# Side-chain swaps in a nanobody against a Gordonia dehydratase

The target is a putative pterin-4-alpha-carbinolamine dehydratase from Gordonia.

Target sequence: MTDYRPEPLTDSDADAQTSGAWTVDGGMLVATYKPGNMVRGLEMVTAVAAAAEEANHHPDVDLRYPTVTYRLMTHSEGQLTSYDVALAQRIDAIAAEMEIPAG

Starting nanobody, numbered sequentially along the chain: QVQLVESGGGSVQAGGSLRLSCAASGVTESMVFMGWFRQAPGKQREFVAAINVRDGSTYYADSVKGRFTITRDNAKNTMYLQMDSLKPEDTAVYYCNAFVFDENGHLYVYWGQGTQVTVSS

Structure prediction before any mutation:
């Protein structure tokens, strides 16, 4: 159990703090990436899962050939927080390292 | 929680074959893929092969296509990697993994402890 809470963010703040890959839709940060094939998709979600475990914050993940979609929200707070933006930025960095474009 | 145990690693001469096994326990309907990754010393862990446990579709890294075959024993929740025409470049620790979506839709990846494969020239 943690005693601290992440900084709440408005949709506008969250949008301003994330790359153009991310949009706010239905109170969630949403991004779709195009790995191009299932192997690259599995590689990407493996790296994202490791980042999520490190952050103790997990995205909803929809892996479909040829895309992967990530959705972020802080369910315990019922809203977007700094944890969502931080993980979105880490996913962007993973995608950049792997040369996987956003769609 | 899914737990994974690899076996079948060892040493073989180039051109030889090995068969790896990965036994899964704690498996639920939430497990979607099983797979193999490998890691050579000083390198990042790289994808080798995967199987969709629901429909049986298989996927391979280009470097192993045509030489490695992934299969699954439906009755025992055990995945196999048949490795033929082995090359020294295949030398690595091989890890099996499982891709699980929990009840909230979150993806988790579980790993075994790894099994060493050594291919001598």
């Amino acid at each position: 159990m943690t005693d601290y809470r992440p900084e709440p963010l408005t949709d506008s703040d969250a949008d301003a703090q994330t790359s153009g890959a991310w949009t706010v839709d239905g109170g969630m940060l949403v991004a779709t990436y195009k790995p191009g094939n299932m192997v690259r998709g599995l590689e990407m979600v493996t790296a994202v899962a490791a980042a999520a475990e490190e952050a103790n914050h997990h995205p909803d993940v929809d892996l479909r050939y040829p895309t992967v979609t990530y959705r972020l929200m802080t369910h315990s707070e019922g809203q977007l927080t700094s944890y969502d933006v931080a993980l979105a930025q880490r996913i962007d960095a993973i995608a950049a390292e792997m040369e996987i474009p956003a769609g | 929680q899914v737990q994974l145990v690899e076996s079948g690693g060892g040493s073989v001469q180039a051109g030889g074959s090995l068969r790896l096994s990965c036994a899964a326990s704690g498996v639920t309907e939430s497990m979607v893929f099983m797979g193999w990754f490998r890691q050579a010393p000083g390198k990042q862990r790289e994808f080798v092969a995967a199987i969709n446990v629901r429909d049986g579709s298989t996927y391979y890294a280009d470097s192993v296509k045509g030489r490695f075959t992934i299969t699954r024993d439906n009755a025992k929740n055990t995945m196999y990697l048949q490795m033929d025409s082995l090359k020294p470049e295949d030398t690595a620790v091989y890890y099996c993994n499982a891709f699980v979506f929990d009840e909230n839709g979150h993806l988790y990846v579980y790993w075994g402890q790894g099994t060493q494969v050594t291919v001598s020239s």

All structures and binding effects described here are computed, not measured.

## Step 1: N104Q/H106L/L107W

N104Q/H106L/L107W is predicted to weaken binding greatly. In the starting nanobody's CDR3 loop, Asn104 grazes the target's Asp60, His106 hydrogen-bonds to Asp60 and rests against His58 and Pro59, and Leu107 lies on Val45 and Val61. Leucine cannot make that hydrogen bond, and tryptophan needs more room, but the variant has no reliable pose to show whether either matters. The starting sequence remains the working design.

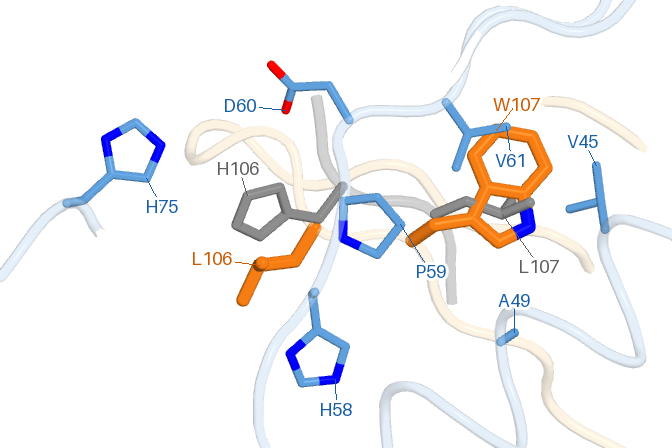
L107W and H106L near the target's Val45, His58, Asp60 and Val61, with old side chains gray, new ones orange and target residues blue. Here and below, any dashes link polar atoms that lie close in one sampled model; the text follows the consensus of the predictions, so the two can differ.

## Step 2: F99H/H106L/L107W

With F99H/H106L/L107W, the nanobody is far more likely to bind, by the model, and all three swaps enter the working design. Leu106 gives up the bond to the target's Asp60 and settles against His58 and His75. Trp107 keeps the contacts with Val45 and Val61 and adds a backbone-to-backbone hydrogen bond with Pro59. Where CDR3's Phe99 pressed on Leu42 and Val45, histidine only brushes them and Thr46. Elsewhere, the nanobody's Phe33 gains Leu63, while its Phe101 leaves Val61.

Step 1 shares two of these swaps, so the difference lies at position 99, position 104 or both. One inference is that the smaller His99 makes room for Trp107, since both border the target's Val45.

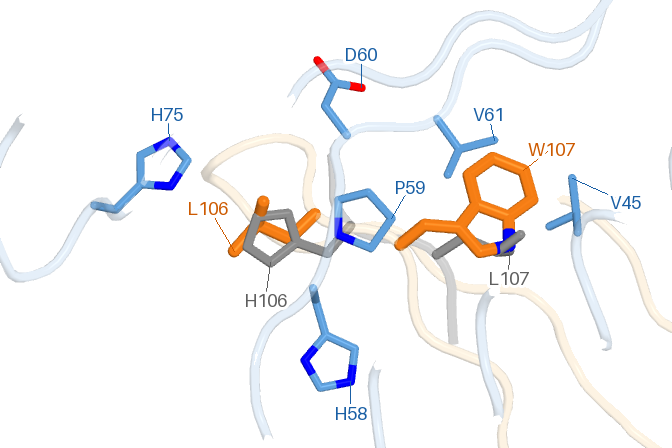
H106L and L107W beside the target's Val45, His58, Pro59, Val61 and His75.

## Step 3: F33L/L106V/Y108R

F33L/L106V/Y108R makes binding much less likely, by the model. In the working design, CDR1's Phe33 covers the target's greasy Met38, Leu42 and Leu63, while Leu106 and Tyr108 both lean on His58. The swaps shrink two hydrophobic side chains and trade a ring for a flexible positive charge. Lost packing is a plausible cause, though no dependable pose emerges.

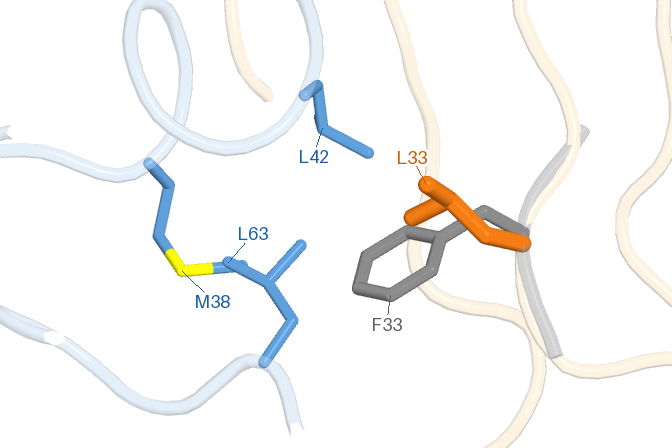
F33L, laid onto the earlier design's pose, by the target's Met38, Leu42 and Leu63.

## Step 4: Y59H/G105S/Y108I

A large drop in binding is predicted for Y59H/G105S/Y108I, and the model cannot place the variant with confidence. Beforehand, CDR2's Tyr59 lies against the target's Met38, Gly105 skims Pro59 and Asp60, and Tyr108 meets His58. Losing both tyrosine rings may cost contact area, and serine may restrict a loop that relies on glycine's flexibility.

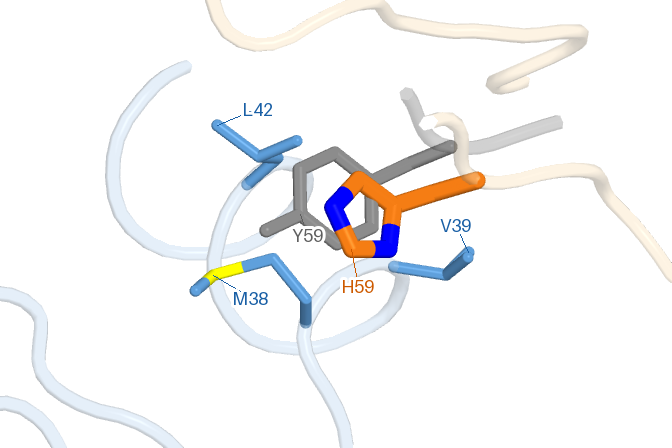
Y59H near the target's Met38, Val39 and Leu42.

## Step 5: F33Y/L106D/Y108G

By the model, F33Y/L106D/Y108G is far less likely to bind. Tyr33 brings a hydroxyl to the target's nonpolar patch around Met38, Asp106 puts a negative charge on a loop that runs past Asp60, and Gly108 removes the ring that met His58. Any of these could contribute, and there is no trustworthy pose to separate them.

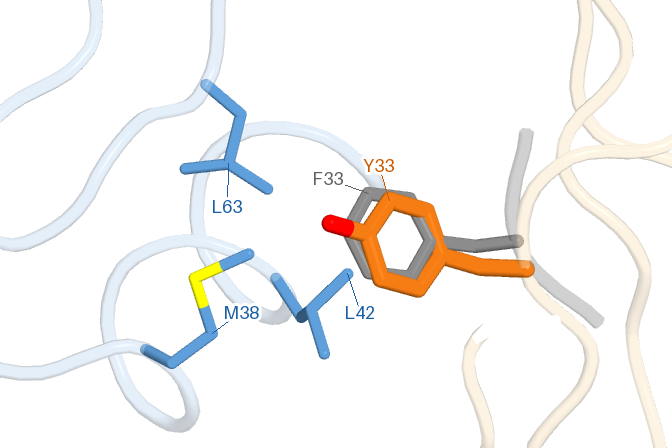
F33Y with the target's Met38, Leu42 and Leu63.

## Step 6: F33L/A50V/G105N

F33L/A50V/G105N is predicted to weaken binding sharply, leaving the pose uncertain. Leucine offers less surface than the nanobody's Phe33 for covering the target's Met38, Leu42 and Leu63. CDR2's Ala50 just reaches Leu42, and Gly105 just reaches Pro59 and Asp60. Such light contact does not guarantee spare room, so the larger residues may crowd these spots.

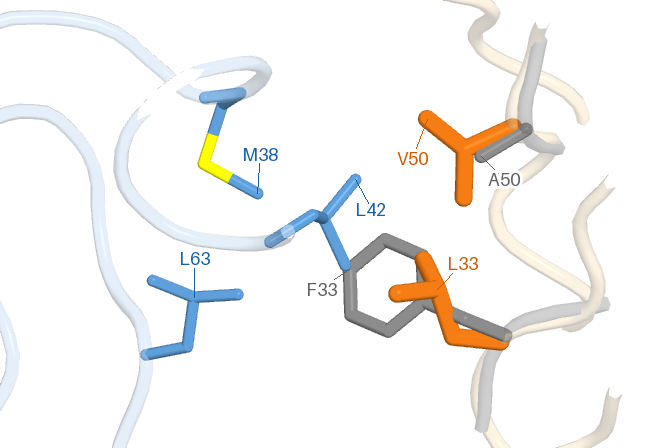
F33L and A50V, laid onto the earlier design's pose, near the target's Met38, Leu42 and Leu63.

## Step 7: Y59E/N104S/L106H

The model rates Y59E/N104S/L106H much less likely to bind. Charged glutamate is probably a poor substitute for the Tyr59 ring against the target's Met38. Ser104 shortens a side chain that only grazed His75, and His106 restores the starting residue where leucine met His58 and His75. With no convincing pose, nothing shows that its old bond to Asp60 returns.

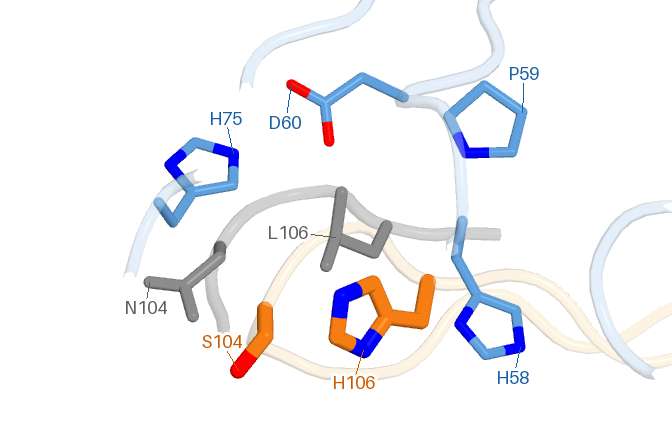
L106H and N104S beside the target's His58, Pro59, Asp60 and His75.

## Step 8: Y59M/N97D/N104S

Predicted binding falls steeply with Y59M/N97D/N104S, and the nanobody finds no clear placement. Methionine keeps position 59 hydrophobic but lacks a flat face for the target's Met38. CDR3's Asn97 and Asn104 make only glancing contact with Thr46 and His75, respectively, so the old contacts explain little of so large a loss.

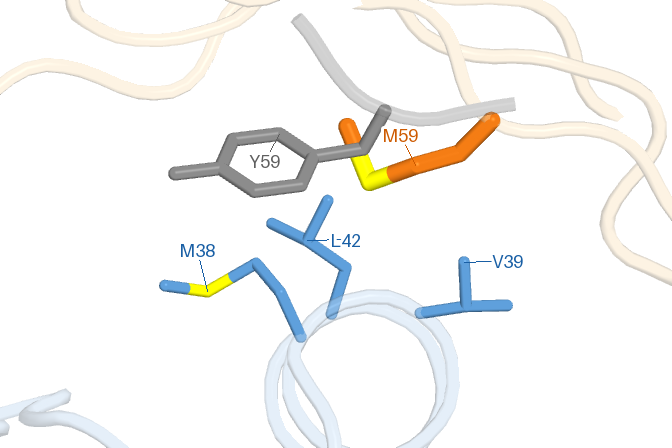
Y59M by the target's Met38, Val39 and Leu42.

## Step 9: N52D/L106G/W107L

N52D/L106G/W107L is expected to weaken binding greatly. The nanobody shifts to a different pose, abandoning the contacts of Leu106 with the target's His58 and His75 and of Trp107 with Val45, Pro59 and Val61. Gly106 now brushes Tyr4 and Tyr83, while Leu107 lies on Tyr83 and Ala86 and makes a backbone hydrogen bond to Ser82. In CDR2, Asn52 had no lasting contact, but Asp52 lands near the target's like-charged Glu54. Trimming the two CDR3 side chains may remove what anchored the original pose.

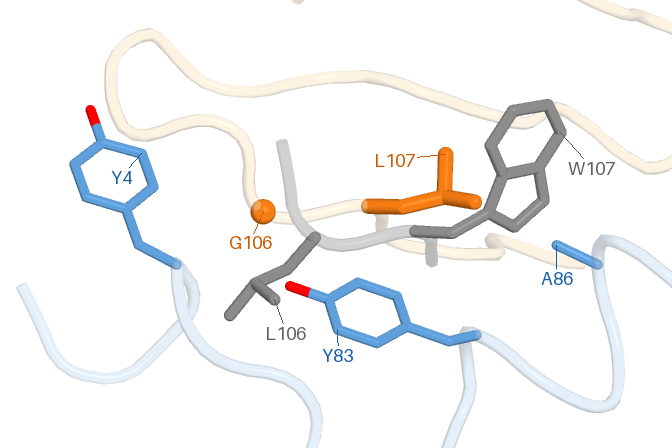
W107L and L106G, with the old binder laid onto the new pose, near the target's Tyr4, Tyr83 and Ala86.

## Step 10: N97D/G105N/Y108G

N97D/G105N/Y108G leaves the nanobody far less likely to bind, by the model. Asp97 loses its light touch on the target's Thr46, Asn105 grazes only Asp60, and Gly108 no longer reaches His58. Unchanged residues lose contacts too: Phe33 leaves Leu63, Leu106 leaves His75, and Trp107 loses its backbone bond with Pro59. A new hydrogen bond from His99 to Thr46 apparently cannot offset this wider loosening.

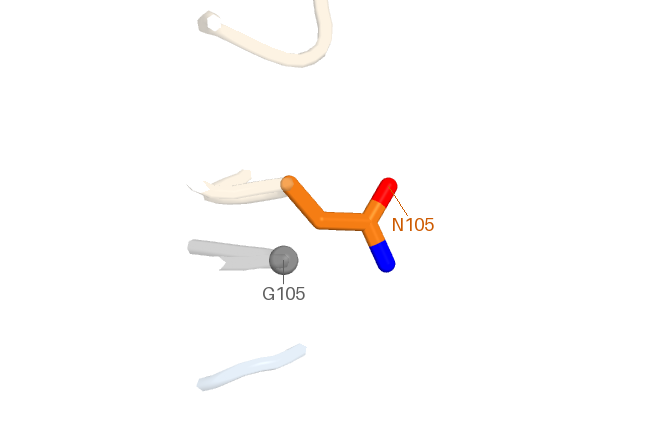
G105N, with no target residue close enough to be drawn.

## Step 11: F33H/Y59R/Y108M

For F33H/Y59R/Y108M, the prediction is much weaker binding and no settled pose. Phe33 and Tyr59 both contact the target's Met38, and their replacements are polar and charged, respectively, which probably suits that oily surface poorly. Met108 also removes the ring beside His58.

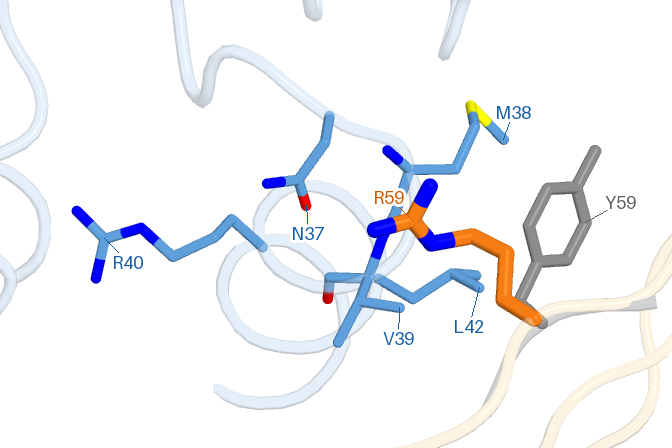
Y59R, laid onto the earlier design's pose, near the target's Met38, Val39, Arg40 and Leu42.

## Step 12: D55S/H99F/L106G

Binding becomes far less likely, by the model, with D55S/H99F/L106G, and the pose is unresolved. CDR2's Asp55 has no regular partner on the target, but Gly106 strips away the side chain that met His58 and His75. Restoring Phe99 near Leu42 and Val45 recreates the pairing with Trp107 from step 1. This fits the crowding idea, although the other swaps prevent a clean test.

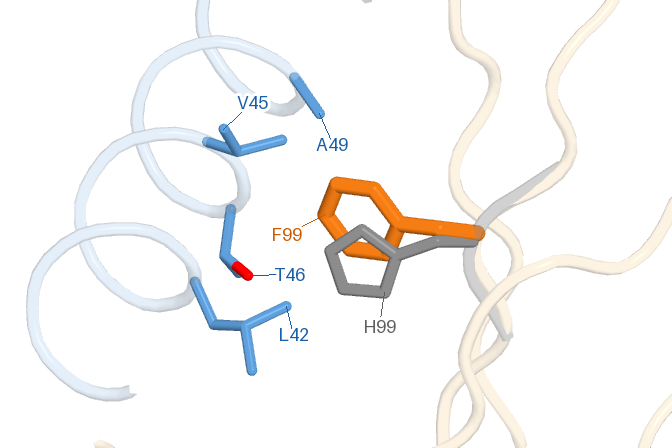
H99F, laid onto the earlier design's pose, by the target's Leu42, Val45, Thr46 and Ala49.

## Step 13: R54G/F101Q/N104Q

R54G/F101Q/N104Q is predicted to strengthen binding, and the working design takes on all three swaps. Phe101 has lacked a stable contact since step 2, whereas Gln101 hydrogen-bonds to the backbone of the target's Val61. An amide suits this spot, since a strand's backbone offers polar groups even where its side chains are greasy. Gln104 grazes Asp60 as well as His75, and CDR2's position 54 makes no lasting contact before or after.

The new bond is the likeliest explanation, though it is not tested alone. Glutamine at 104 is evidently tolerated here, which suggests it was not the sole problem in step 1.

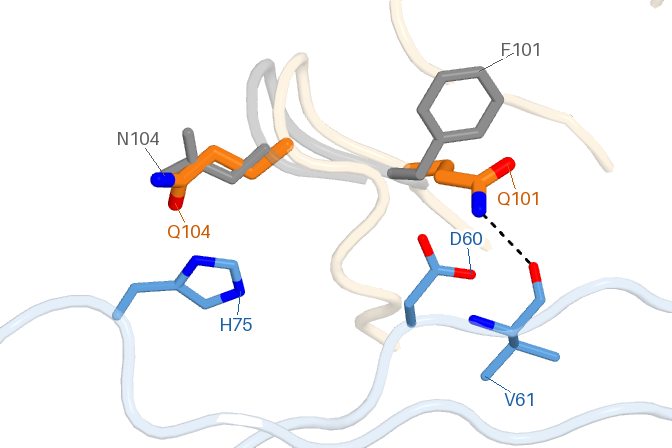
F101Q and N104Q beside the target's Asp60, Val61 and His75.

## Step 14: F33W/Y59L/H99S

F33W/Y59L/H99S is predicted to weaken binding severely and yields no credible pose. Tryptophan may be too bulky for the place Phe33 fills among the target's Met38, Leu42 and Leu63. Leu59 removes the other ring on Met38, and Ser99 may leave a gap where histidine skimmed Leu42, Val45 and Thr46.

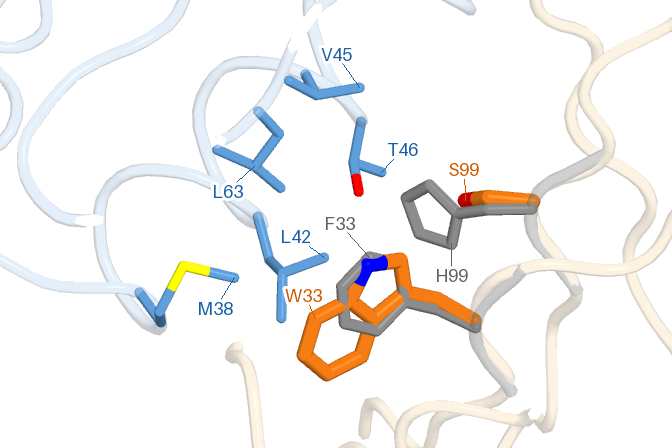
F33W and H99S, laid onto the earlier design's pose, near the target's Met38, Leu42, Val45, Thr46 and Leu63.

## Step 15: N97L/L106N/W107M

The N97L/L106N/W107M variant is much less likely to bind, by the model. Leu97 grazes the target's Thr46 just as asparagine did. Asn106 only brushes His58, Pro59, Asp60 and His75, where leucine sat firmly on both histidines. Met107 keeps Val61 and the backbone bond with Pro59 but loses Val45. His99 moves onto Val45 and bonds to Thr46, yet this apparently does not make up for the thinner packing at 106 and 107.

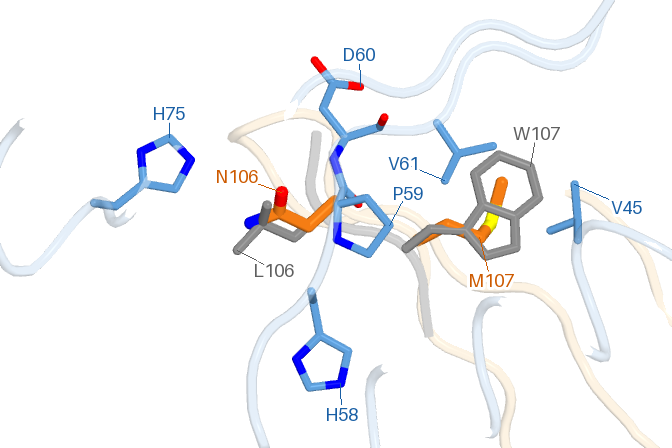
W107M and L106N by the target's Val45, His58, Pro59, Val61 and His75.

## Step 16: F33Y/L106M/V109I

F33Y/L106M/V109I is predicted to weaken binding, though less drastically than the other rejected swaps. Tyr33 keeps the target's Met38, Leu42 and Leu63. Met106 adds Pro59 and Asp60 to its contacts with the histidines, CDR3's Ile109 adds Thr46 to Ala49, and Trp107 gains a backbone hydrogen bond to His58. The contacts do not explain the loss, a reminder that touching more residues need not mean a better fit.

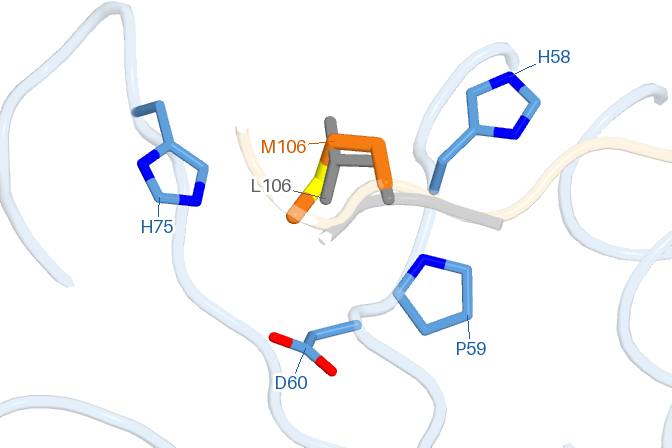
L106M beside the target's His58, Pro59, Asp60 and His75.

## The final design: R54G/F99H/F101Q/N104Q/H106L/L107W

The best design combines the swaps of steps 2 and 13. By the model, it is far more likely to bind than the starting nanobody, and its interface is predicted with confidence.

Final sequence: QVQLVESGGGSVQAGGSLRLSCAASGVTESMVFMGWFRQAPGKQREFVAAINVGDGSTYYADSVKGRFTITRDNAKNTMYLQMDSLKPEDTAVYYCNAHVQDEQGLWYVYWGQGTQVTVSS

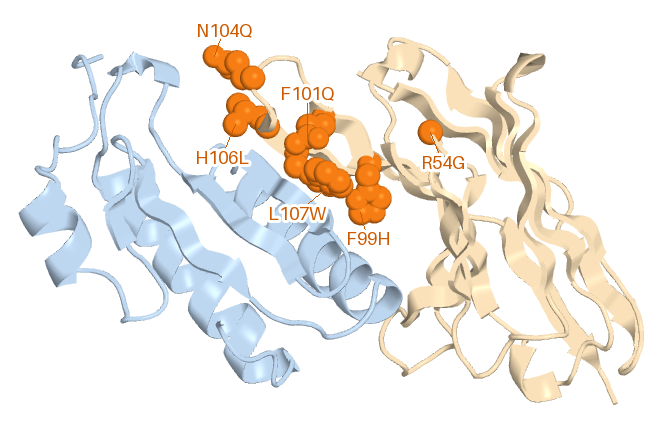
The whole final complex, with the target pale blue, the nanobody pale orange and the side chains that differ from the start as orange spheres.

## What this target wants from a binder

The predictions favor aromatic cover for the target's helical face. The nanobody's Phe33 lies on Met38, Leu42 and nearby Leu63, and Tyr59 on Met38. In the framework, Phe47 meets Val39, Leu42 and Glu43, while Phe37 and Trp111 meet Thr46, though these three were never varied.

In CDR3, the predictions favor hydrophobic Leu106 against the target's His58 and His75, a large Trp107 spanning Val45 and Val61, the Tyr108 ring on His58, and compact Val109 on Ala49. Hydrogen bonds to the target's backbone complete the fit, from the Gln101 side chain to Val61 and from the Trp107 backbone to Pro59. Alongside Trp107, histidine appears preferable to phenylalanine at 99.

The predictions argue against replacing Phe33, Tyr59 or Tyr108, enlarging Gly105, shrinking positions 106 and 107, or putting charges on the hydrophobic contacts. Because every step changes several residues together, these preferences are inferences from combinations of swaps.